Student: The target is an HPF/RaiA family ribosome-associated protein from Cytophagales.

Target sequence: MKKIEQFQNIKLDIQAENFDPENYILSRVRHELKKLMRLYGNIVGADVYLQQEGIVGQEHKMARIRVGVPGRDLIAEAISSNWLEAISEVGAKLRNQIQNR

Starting nanobody binder: DVQLVESGGGLVQAGGSLRLSCAASGFTLSTDVMYWGRQAPGKGREWVSGITGSDGDTAYASSVKGRFTISRDNAKNTLYLQMNNLKPEDTALYYCARQESLGFYPGKTYWGQGTQVTVSS

The predicted pose of the binder on its target:
Amino acid sequence: MKKIEQFQNIKLDIQAENFDPENYILSRVRHELKKLMRLYGNIVGADVYLQQEGIVGQEHKMARIRVGVPGRDLIAEAISSNWLEAISEVGAKLRNQIQNR
Amino acid sequence: DVQLVESGGGLVQAGGSLRLSCAASGFTLSTDVMYWGRQAPGKGREWVSGITGSDGDTAYASSVKGRFTISRDNAKNTLYLQMNNLKPEDTALYYCARQESLGFYPGKTYWGQGTQVTVSS
């Protein structure tokens, strides 16, 4: 799945490797980005990569997010058996990177 | 050439321990997503554990959490899986995998040939 959308005045580019993410997954991505944008007002865009692999119910789920900020982009990734956990961990890592700039 | 060579498998009694190694060549594993998988006879491939390239964060399948530990030694370019409290259901061919880094979007996934782990009751 590939999807480009305008989300709260930034370009959000979502790619999912060989699957169509359910809405709850995409909603968590948008939620984490909104939290980050409240913390730091100069985010100019975001790229999201989602991958899962393995047998049904025992897949690894990997999320990677790159946010555009002045200077250099911030990138974080996480792996879990659970999408909400993986995406929340990526969000936490990005917030930590912004706070330690 | 990219190569992944697993070793450390064997026959072990239930409750025992093994340490698997995955020696990598042709790339530097410290920046790639690496993981361990396993395949029991007649079953599909199951994800066991992974380690992120960016910060070395680890994750585990629920069936092995608390018993298995993934780690890497960047100086030796080697990935490890410490397996403790082994159970007969852990019997499988264990393989390591590398997700090639091509910037933000990953490239090809490379697989090792695997090392057999057999846990007797």

Nothing here is measured in a lab: structures and outcomes alike are computed predictions.

Numbering sequentially along each chain, binder Ala59 rests against target Ile79. Does Ala59→Ser gain or lose affinity?

Tutor: Neither, as predicted. Ser59 hydrogen-bonds to the backbone of target Ile79, perhaps an even trade for the nonpolar contact. The starting binder remains the parent sequence, on which new mutants are built.

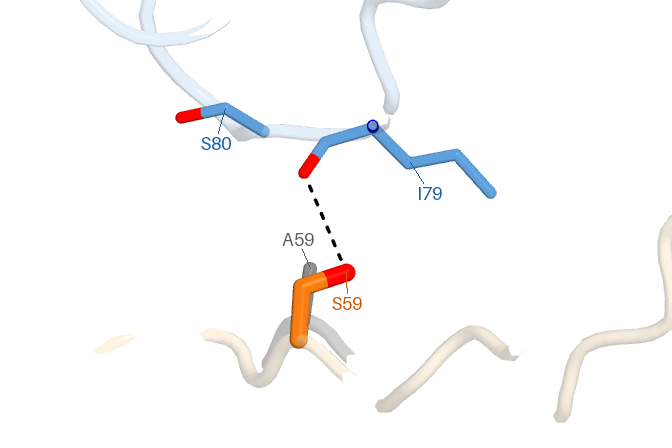
Ala59→Ser, with the old side chain gray, the new one orange, and target Ile79 and Ser80 blue. The close-ups each come from a single predicted structure, whose polar contacts are dashed; a bond that most other predictions lack is treated as absent in the text.

Student: Binder Ser54 hydrogen-bonds to target Glu77, while binder Asp57 forms a salt bridge with target Lys93 near Glu89. True or false: Ser54→Leu with Asp57→Thr, both in CDR2, weakens binding.

Tutor: False; predicted binding is tighter, and both enter the parent sequence. Leu54 keeps a backbone bond to target Glu77 and spreads across Ile75 and Ala76, while Thr57 hydrogen-bonds to target Lys93. Broader packing, less repulsion from target Glu89, or both may help.

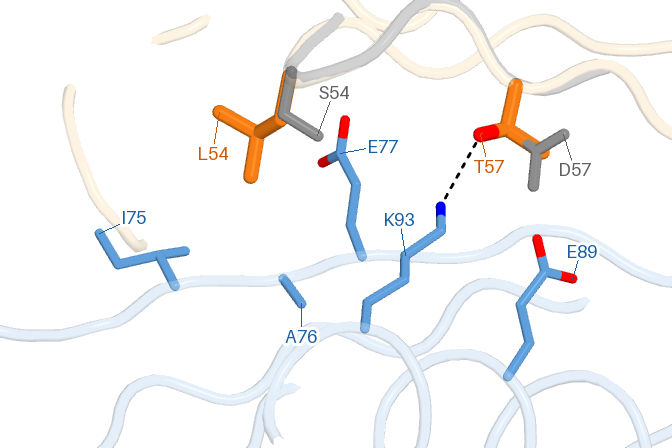
Ser54→Leu and Asp57→Thr beside target Ile75, Ala76, Glu77, Glu89 and Lys93.

Student: Binder Leu54 now covers that strand, and Tyr105 in CDR3 contacts target Gln15 and Tyr49. Is Leu54→Ser with Tyr105→Lys an upgrade?

Tutor: No, a large predicted downgrade. Ser54 regains its side-chain bond to target Glu77 but covers less strand, and Lys105 only grazes target Gln15 and Arg64. Lost packing at either position could be responsible.

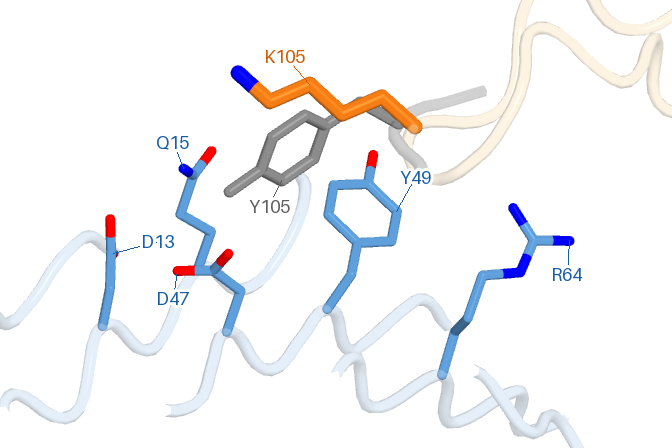
Tyr105→Lys beside target Gln15, Tyr49 and Arg64.

Student: Binder Thr109, in CDR3, has no lasting target contact. Does Thr109→Ile raise or lower affinity?

Tutor: It raises predicted affinity and joins the parent sequence. Ile109 lies against target Glu53, probably using the nonpolar stem of that side chain. Elsewhere, binder Val33 reaches target Ile79, although binder Arg45 loses a salt bridge to target Glu53.

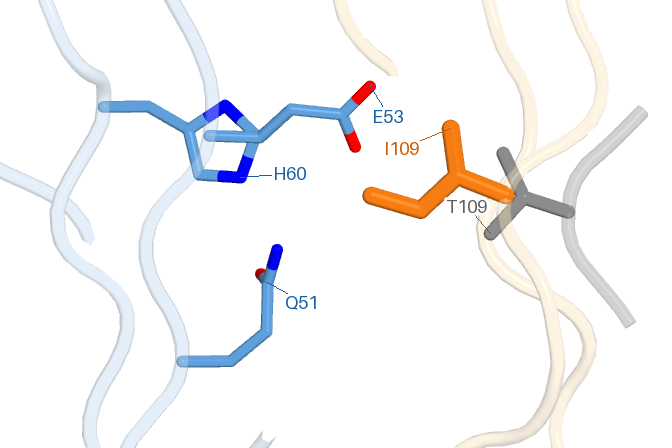
Thr109→Ile beside target Gln51, Glu53 and His60.

Student: Binder Tyr35, in CDR1, hydrogen-bonds to target His60 and touches Ile79; binder Asp55 pairs with target Lys93. True or false: Tyr35→Glu with Asp55→Leu binds less tightly.

Tutor: True, far less in the prediction, which finds no reliable placement for the binder. Removing an aromatic ring and a salt bridge together may cost too much, but their shares can't be separated.

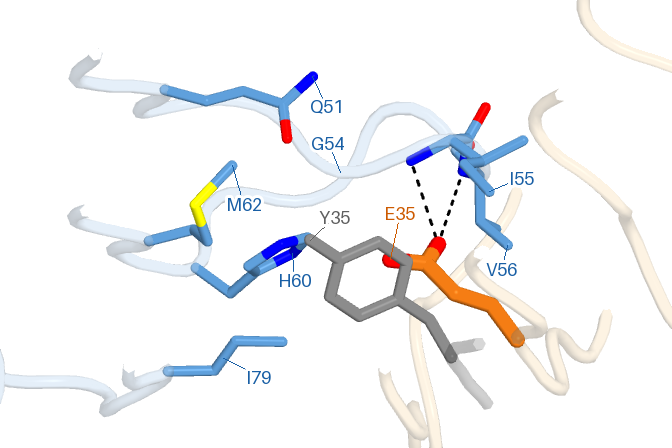
Tyr35→Glu beside target His60, Met62 and Ile79.

Student: Binder Thr52, in CDR2, lies along target Glu77, Ala78 and Ile79, and binder Tyr105 against target Gln15 and Tyr49. Is Thr52→His with Tyr105→Leu an improvement?

Tutor: No, a steep predicted decline, with the binding arrangement uncertain. Histidine might crowd the strand, or leucine might fit poorly against target Tyr49.

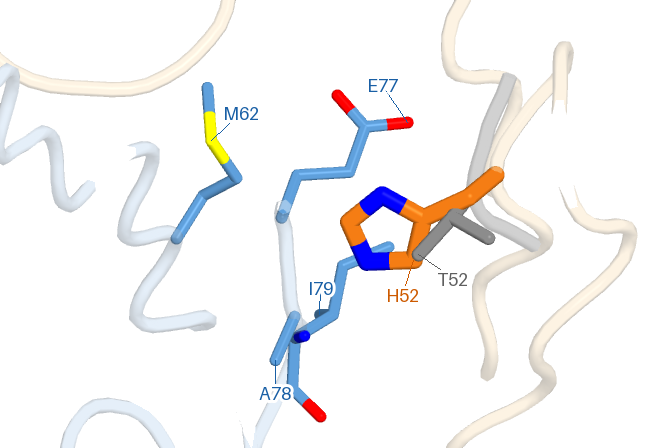
Thr52→His, overlaid on the parent's pose, beside target Glu77, Ala78 and Ile79.

Student: Binder Leu54 still spans target Ile75 to Glu77, and binder Tyr105 meets target Gln15 and Tyr49. With Ile109 in the parent sequence, does Leu54→Ser with Tyr105→Lys gain or lose affinity?

Tutor: It again loses heavily in the prediction. Lys105 now reaches target Tyr49, but Ser54 contacts only target Glu77, and binder Arg45 loses its backbone bond to target Ile55. Reduced packing remains a plausible cause.

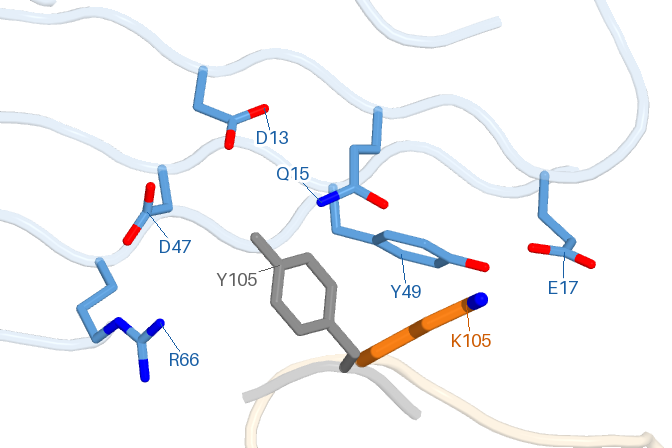
Tyr105→Lys beside target Gln15, Asp47 and Tyr49.

Student: Binder Gln99, in CDR3, just brushes target Gln51. True or false: Gln99→Ser loosens binding.

Tutor: True, modelled binding is weaker. Ser99 hydrogen-bonds to target Gln51, but binder Gly103 loses its backbone bond to target Arg64. The shorter side chain may let the loop shift, outweighing the new bond.

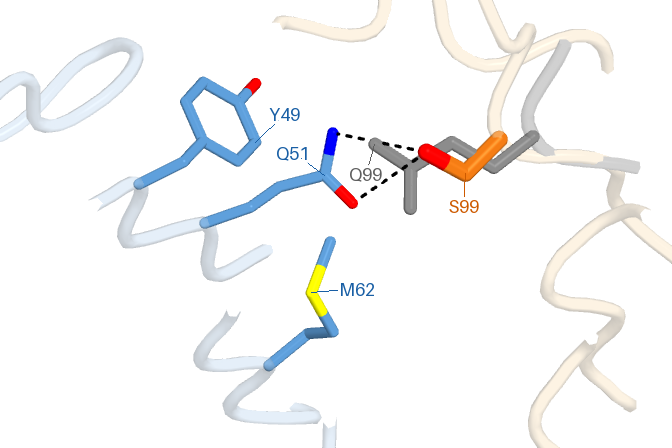
Gln99→Ser beside target Tyr49, Gln51 and Met62.

Student: Is Tyr105→Arg alone an upgrade, replacing the binder ring that leans on target Gln15 and Tyr49?

Tutor: Yes, a predicted upgrade, and the parent sequence takes it. Arg105 keeps the contact with target Tyr49, while binder Gln99 meets target Met62, binder Ser101 bonds to target Arg64, and binder Trp111 settles against target Glu53. Arginine's flat, charged end suits aromatic neighbours, and its flexibility may help CDR3 seat better.

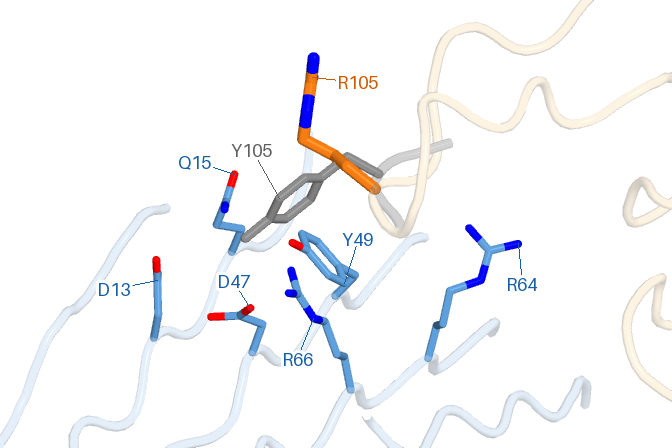
Tyr105→Arg beside target Gln15, Asp47, Tyr49 and Arg64.

Student: Binder Thr52 touches target Glu77 and Ile79, and binder Ile109 touches target Glu53. Does affinity rise or fall with Thr52→Tyr and Ile109→Phe?

Tutor: Predicted affinity falls sharply, and no dependable complex emerges. Either ring may be too bulky. Both mutants that enlarge binder position 52 fare badly, but each carries a second substitution.

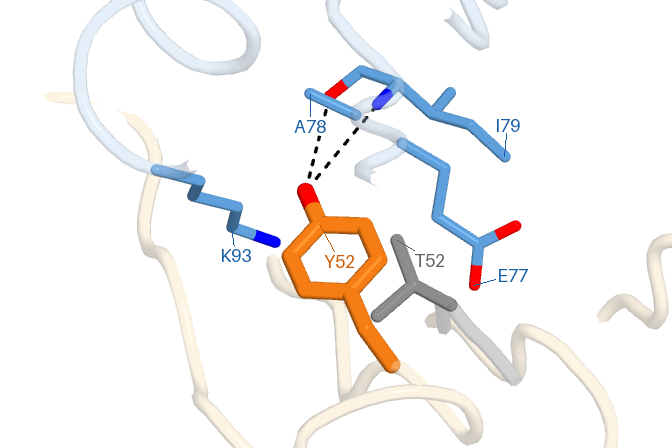
Thr52→Tyr beside target Glu77, Ala78 and Ile79.

Student: True or false: Ile109→Thr, reverting the binder residue that rests on target Glu53, weakens binding.

Tutor: True, by a wide predicted margin. Thr109 hardly reaches target Glu53, and binder Val33 and Tyr35 both lose contact with target Ile79. Isoleucine therefore seems to steady the interface well beyond its own contact.

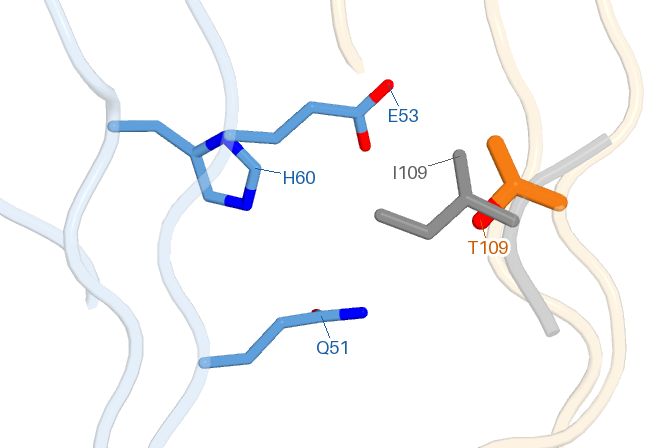
Ile109→Thr beside target Gln51, Glu53 and His60.

Student: At that same contact with target Glu53, is Ile109→Asn a step up?

Tutor: No, a big predicted step down. Asn109 skims target Gln51 and Glu53, and binder Tyr35 loses its bond to target His60. Asparagine is larger than threonine in length but also polar, which suggests that nonpolar character matters here.

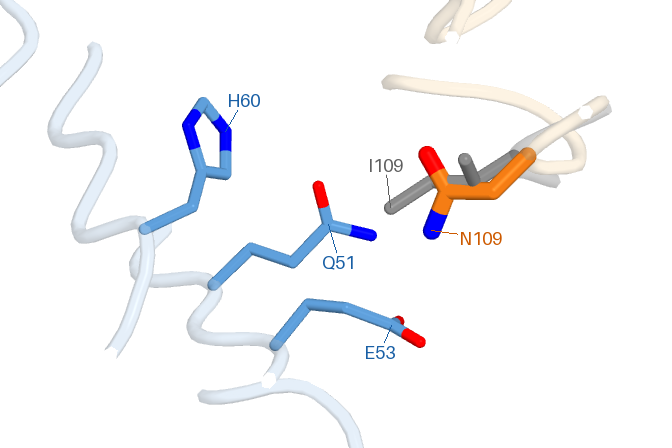
Ile109→Asn beside target Gln51, Glu53 and His60.

Student: Binder Leu54 covers target Ile75 to Glu77, and Pro106 in CDR3 sits against target Tyr49 and Met62. Does Leu54→Ile with Pro106→Trp gain or lose affinity?

Tutor: It loses a great deal of predicted affinity. Ile54 keeps leucine's contacts, and Trp106 adds target Gln51, Ala63 and Arg64. However, binder framework residues Arg45 and Trp47 lose their backbone bonds to target Ile55 and Gln58. The big ring may lever the binder away, though it isn't tested alone.

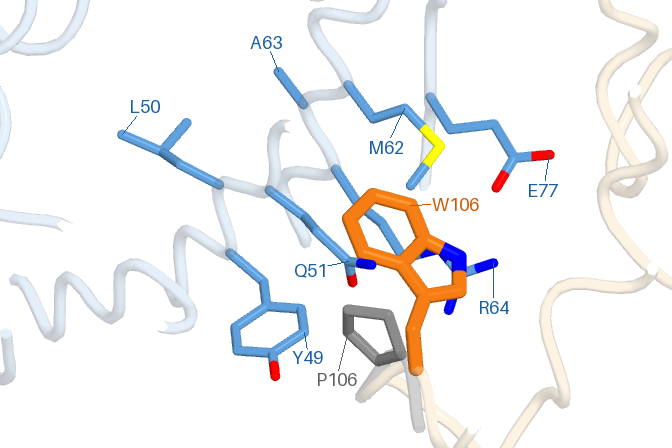
Pro106→Trp beside target Tyr49, Gln51, Met62 and Arg64.

Student: Binder Gly53, in CDR2, bonds through its backbone to target Glu77. True or false: the Gly53→Lys mutant binds less tightly.

Tutor: True, it is expected to bind far less tightly. The backbone bond survives, but Lys53 puts a positive charge near target Arg64, which loses its bond to binder Ser101. Repulsion is a likely cause, perhaps with crowding.

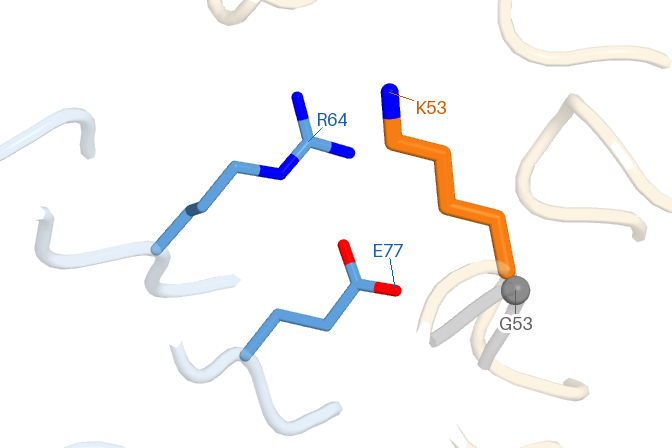
Gly53→Lys beside target Arg64 and Glu77.

Student: Is Leu54→Ala with Ile109→Thr an upgrade, changing the binder's contacts with target Ile75 to Glu77 and with target Glu53?

Tutor: No, a major predicted downgrade. Ala54 scarcely meets target Glu77, and Thr109 holds no stable contact. The threonine substitution is very costly alone, so alanine's share is unclear.

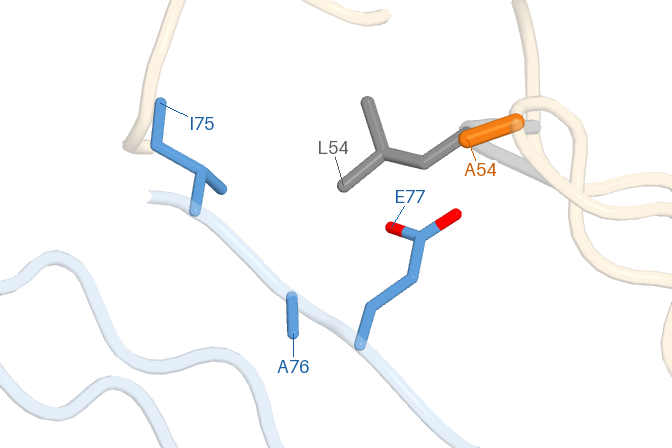
Leu54→Ala beside target Ile75, Ala76 and Glu77.

Student: Binder Ala59 touches target Ile79, and binder Ser101 hydrogen-bonds to target Arg64. Which way does affinity move with Ala59→Met and Ser101→His?

Tutor: Far down, by prediction. Met59 still touches target Ile79, while His101 only brushes target Arg64. The missing hydrogen bond, or added bulk at either site, could explain it.

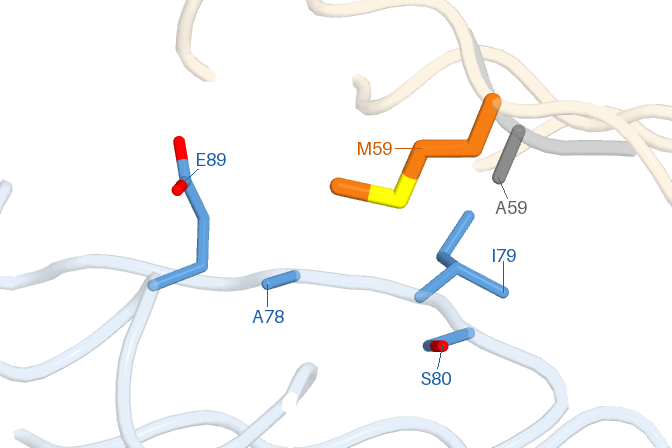
Ala59→Met beside target Ala78, Ile79 and Ser80.

Student: Binder Asp55 pairs with target Lys93. Binder Phe104, in CDR3, lies against target Arg66 and Ile75, its backbone bonding to target Arg64. True or false: Asp55→Ser with Phe104→Met weakens binding.

Tutor: True; predicted binding is much weaker, with no trustworthy arrangement to inspect. Losing the salt bridge, the flat aromatic surface, or both may be the reason.

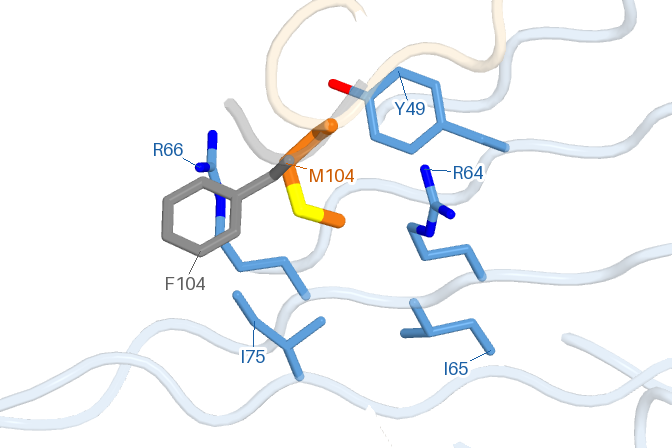
Phe104→Met beside target Arg64, Arg66 and Ile75.

Student: Binder Val33, in CDR1, touches target Ile79, and binder Leu54 lies along target Ile75 to Glu77. Is Val33→His with Leu54→His an improvement?

Tutor: No, a large predicted setback that leaves the binder's position unresolved. Polar rings may be poor replacements for aliphatic side chains facing the target's isoleucines.

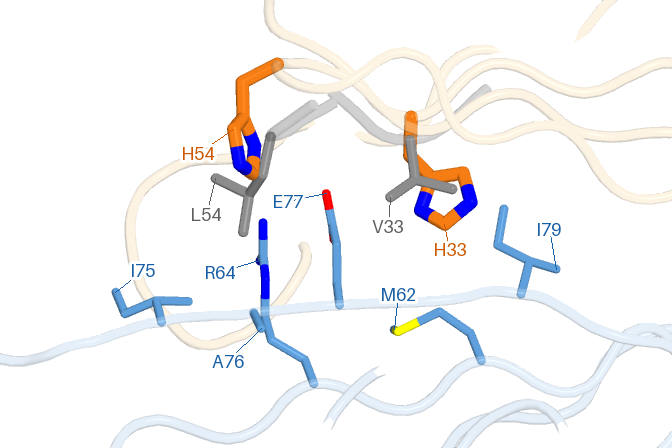
Val33→His and Leu54→His beside target Ile75, Ala76, Glu77 and Ile79.

Student: Which design comes out best overall?

Tutor: The parent sequence carrying Ser54→Leu, Asp57→Thr, Tyr105→Arg and Thr109→Ile. It is predicted to bind far better than the start, with a confidently modelled interface.

Final sequence: DVQLVESGGGLVQAGGSLRLSCAASGFTLSTDVMYWGRQAPGKGREWVSGITGLDGTTAYASSVKGRFTISRDNAKNTLYLQMNNLKPEDTALYYCARQESLGFRPGKIYWGQGTQVTVSS

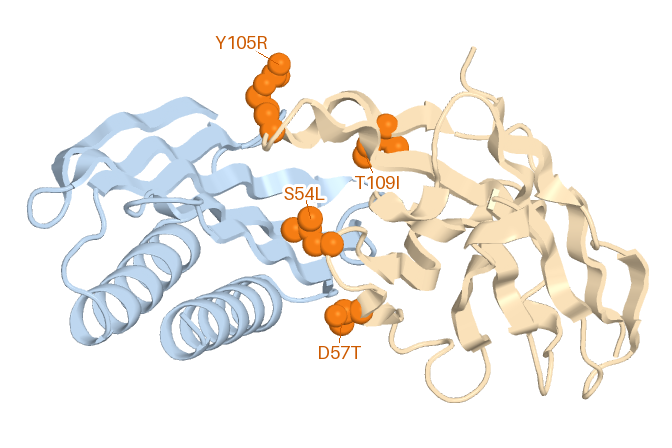
The final complex, with the target pale blue, the binder pale orange, and side chains that differ from the start as orange spheres.

Student: What does this target want from a binder?

Tutor: The predictions favor close packing along its strands. The clearest preferences, from single substitutions, are nonpolar isoleucine at binder position 109 against target Glu53, arginine at 105 against target Tyr49, glutamine over serine at 99, and glycine over lysine at 53. Binder Leu54 and Thr57 are favored as a pair, one covering target Ile75 to Glu77, the other bonding to target Lys93 without a negative charge.

The best model also keeps binder Val33, Tyr35 and Thr52 around target Ile79, binder Asp55 at target Lys93, binder Ser101 and Phe104 at target Arg64, and binder Pro106 on target Tyr49, though these are changed only in double mutants. The framework's Arg45 and Trp47, never substituted, hold the target loop at Ile55 and Gln58.

The predictions disfavor polar residues at binder position 109, a long positive side chain at 53 and, less certainly, large rings at 52 or 106. An added contact seems worth little if it disturbs those already in place.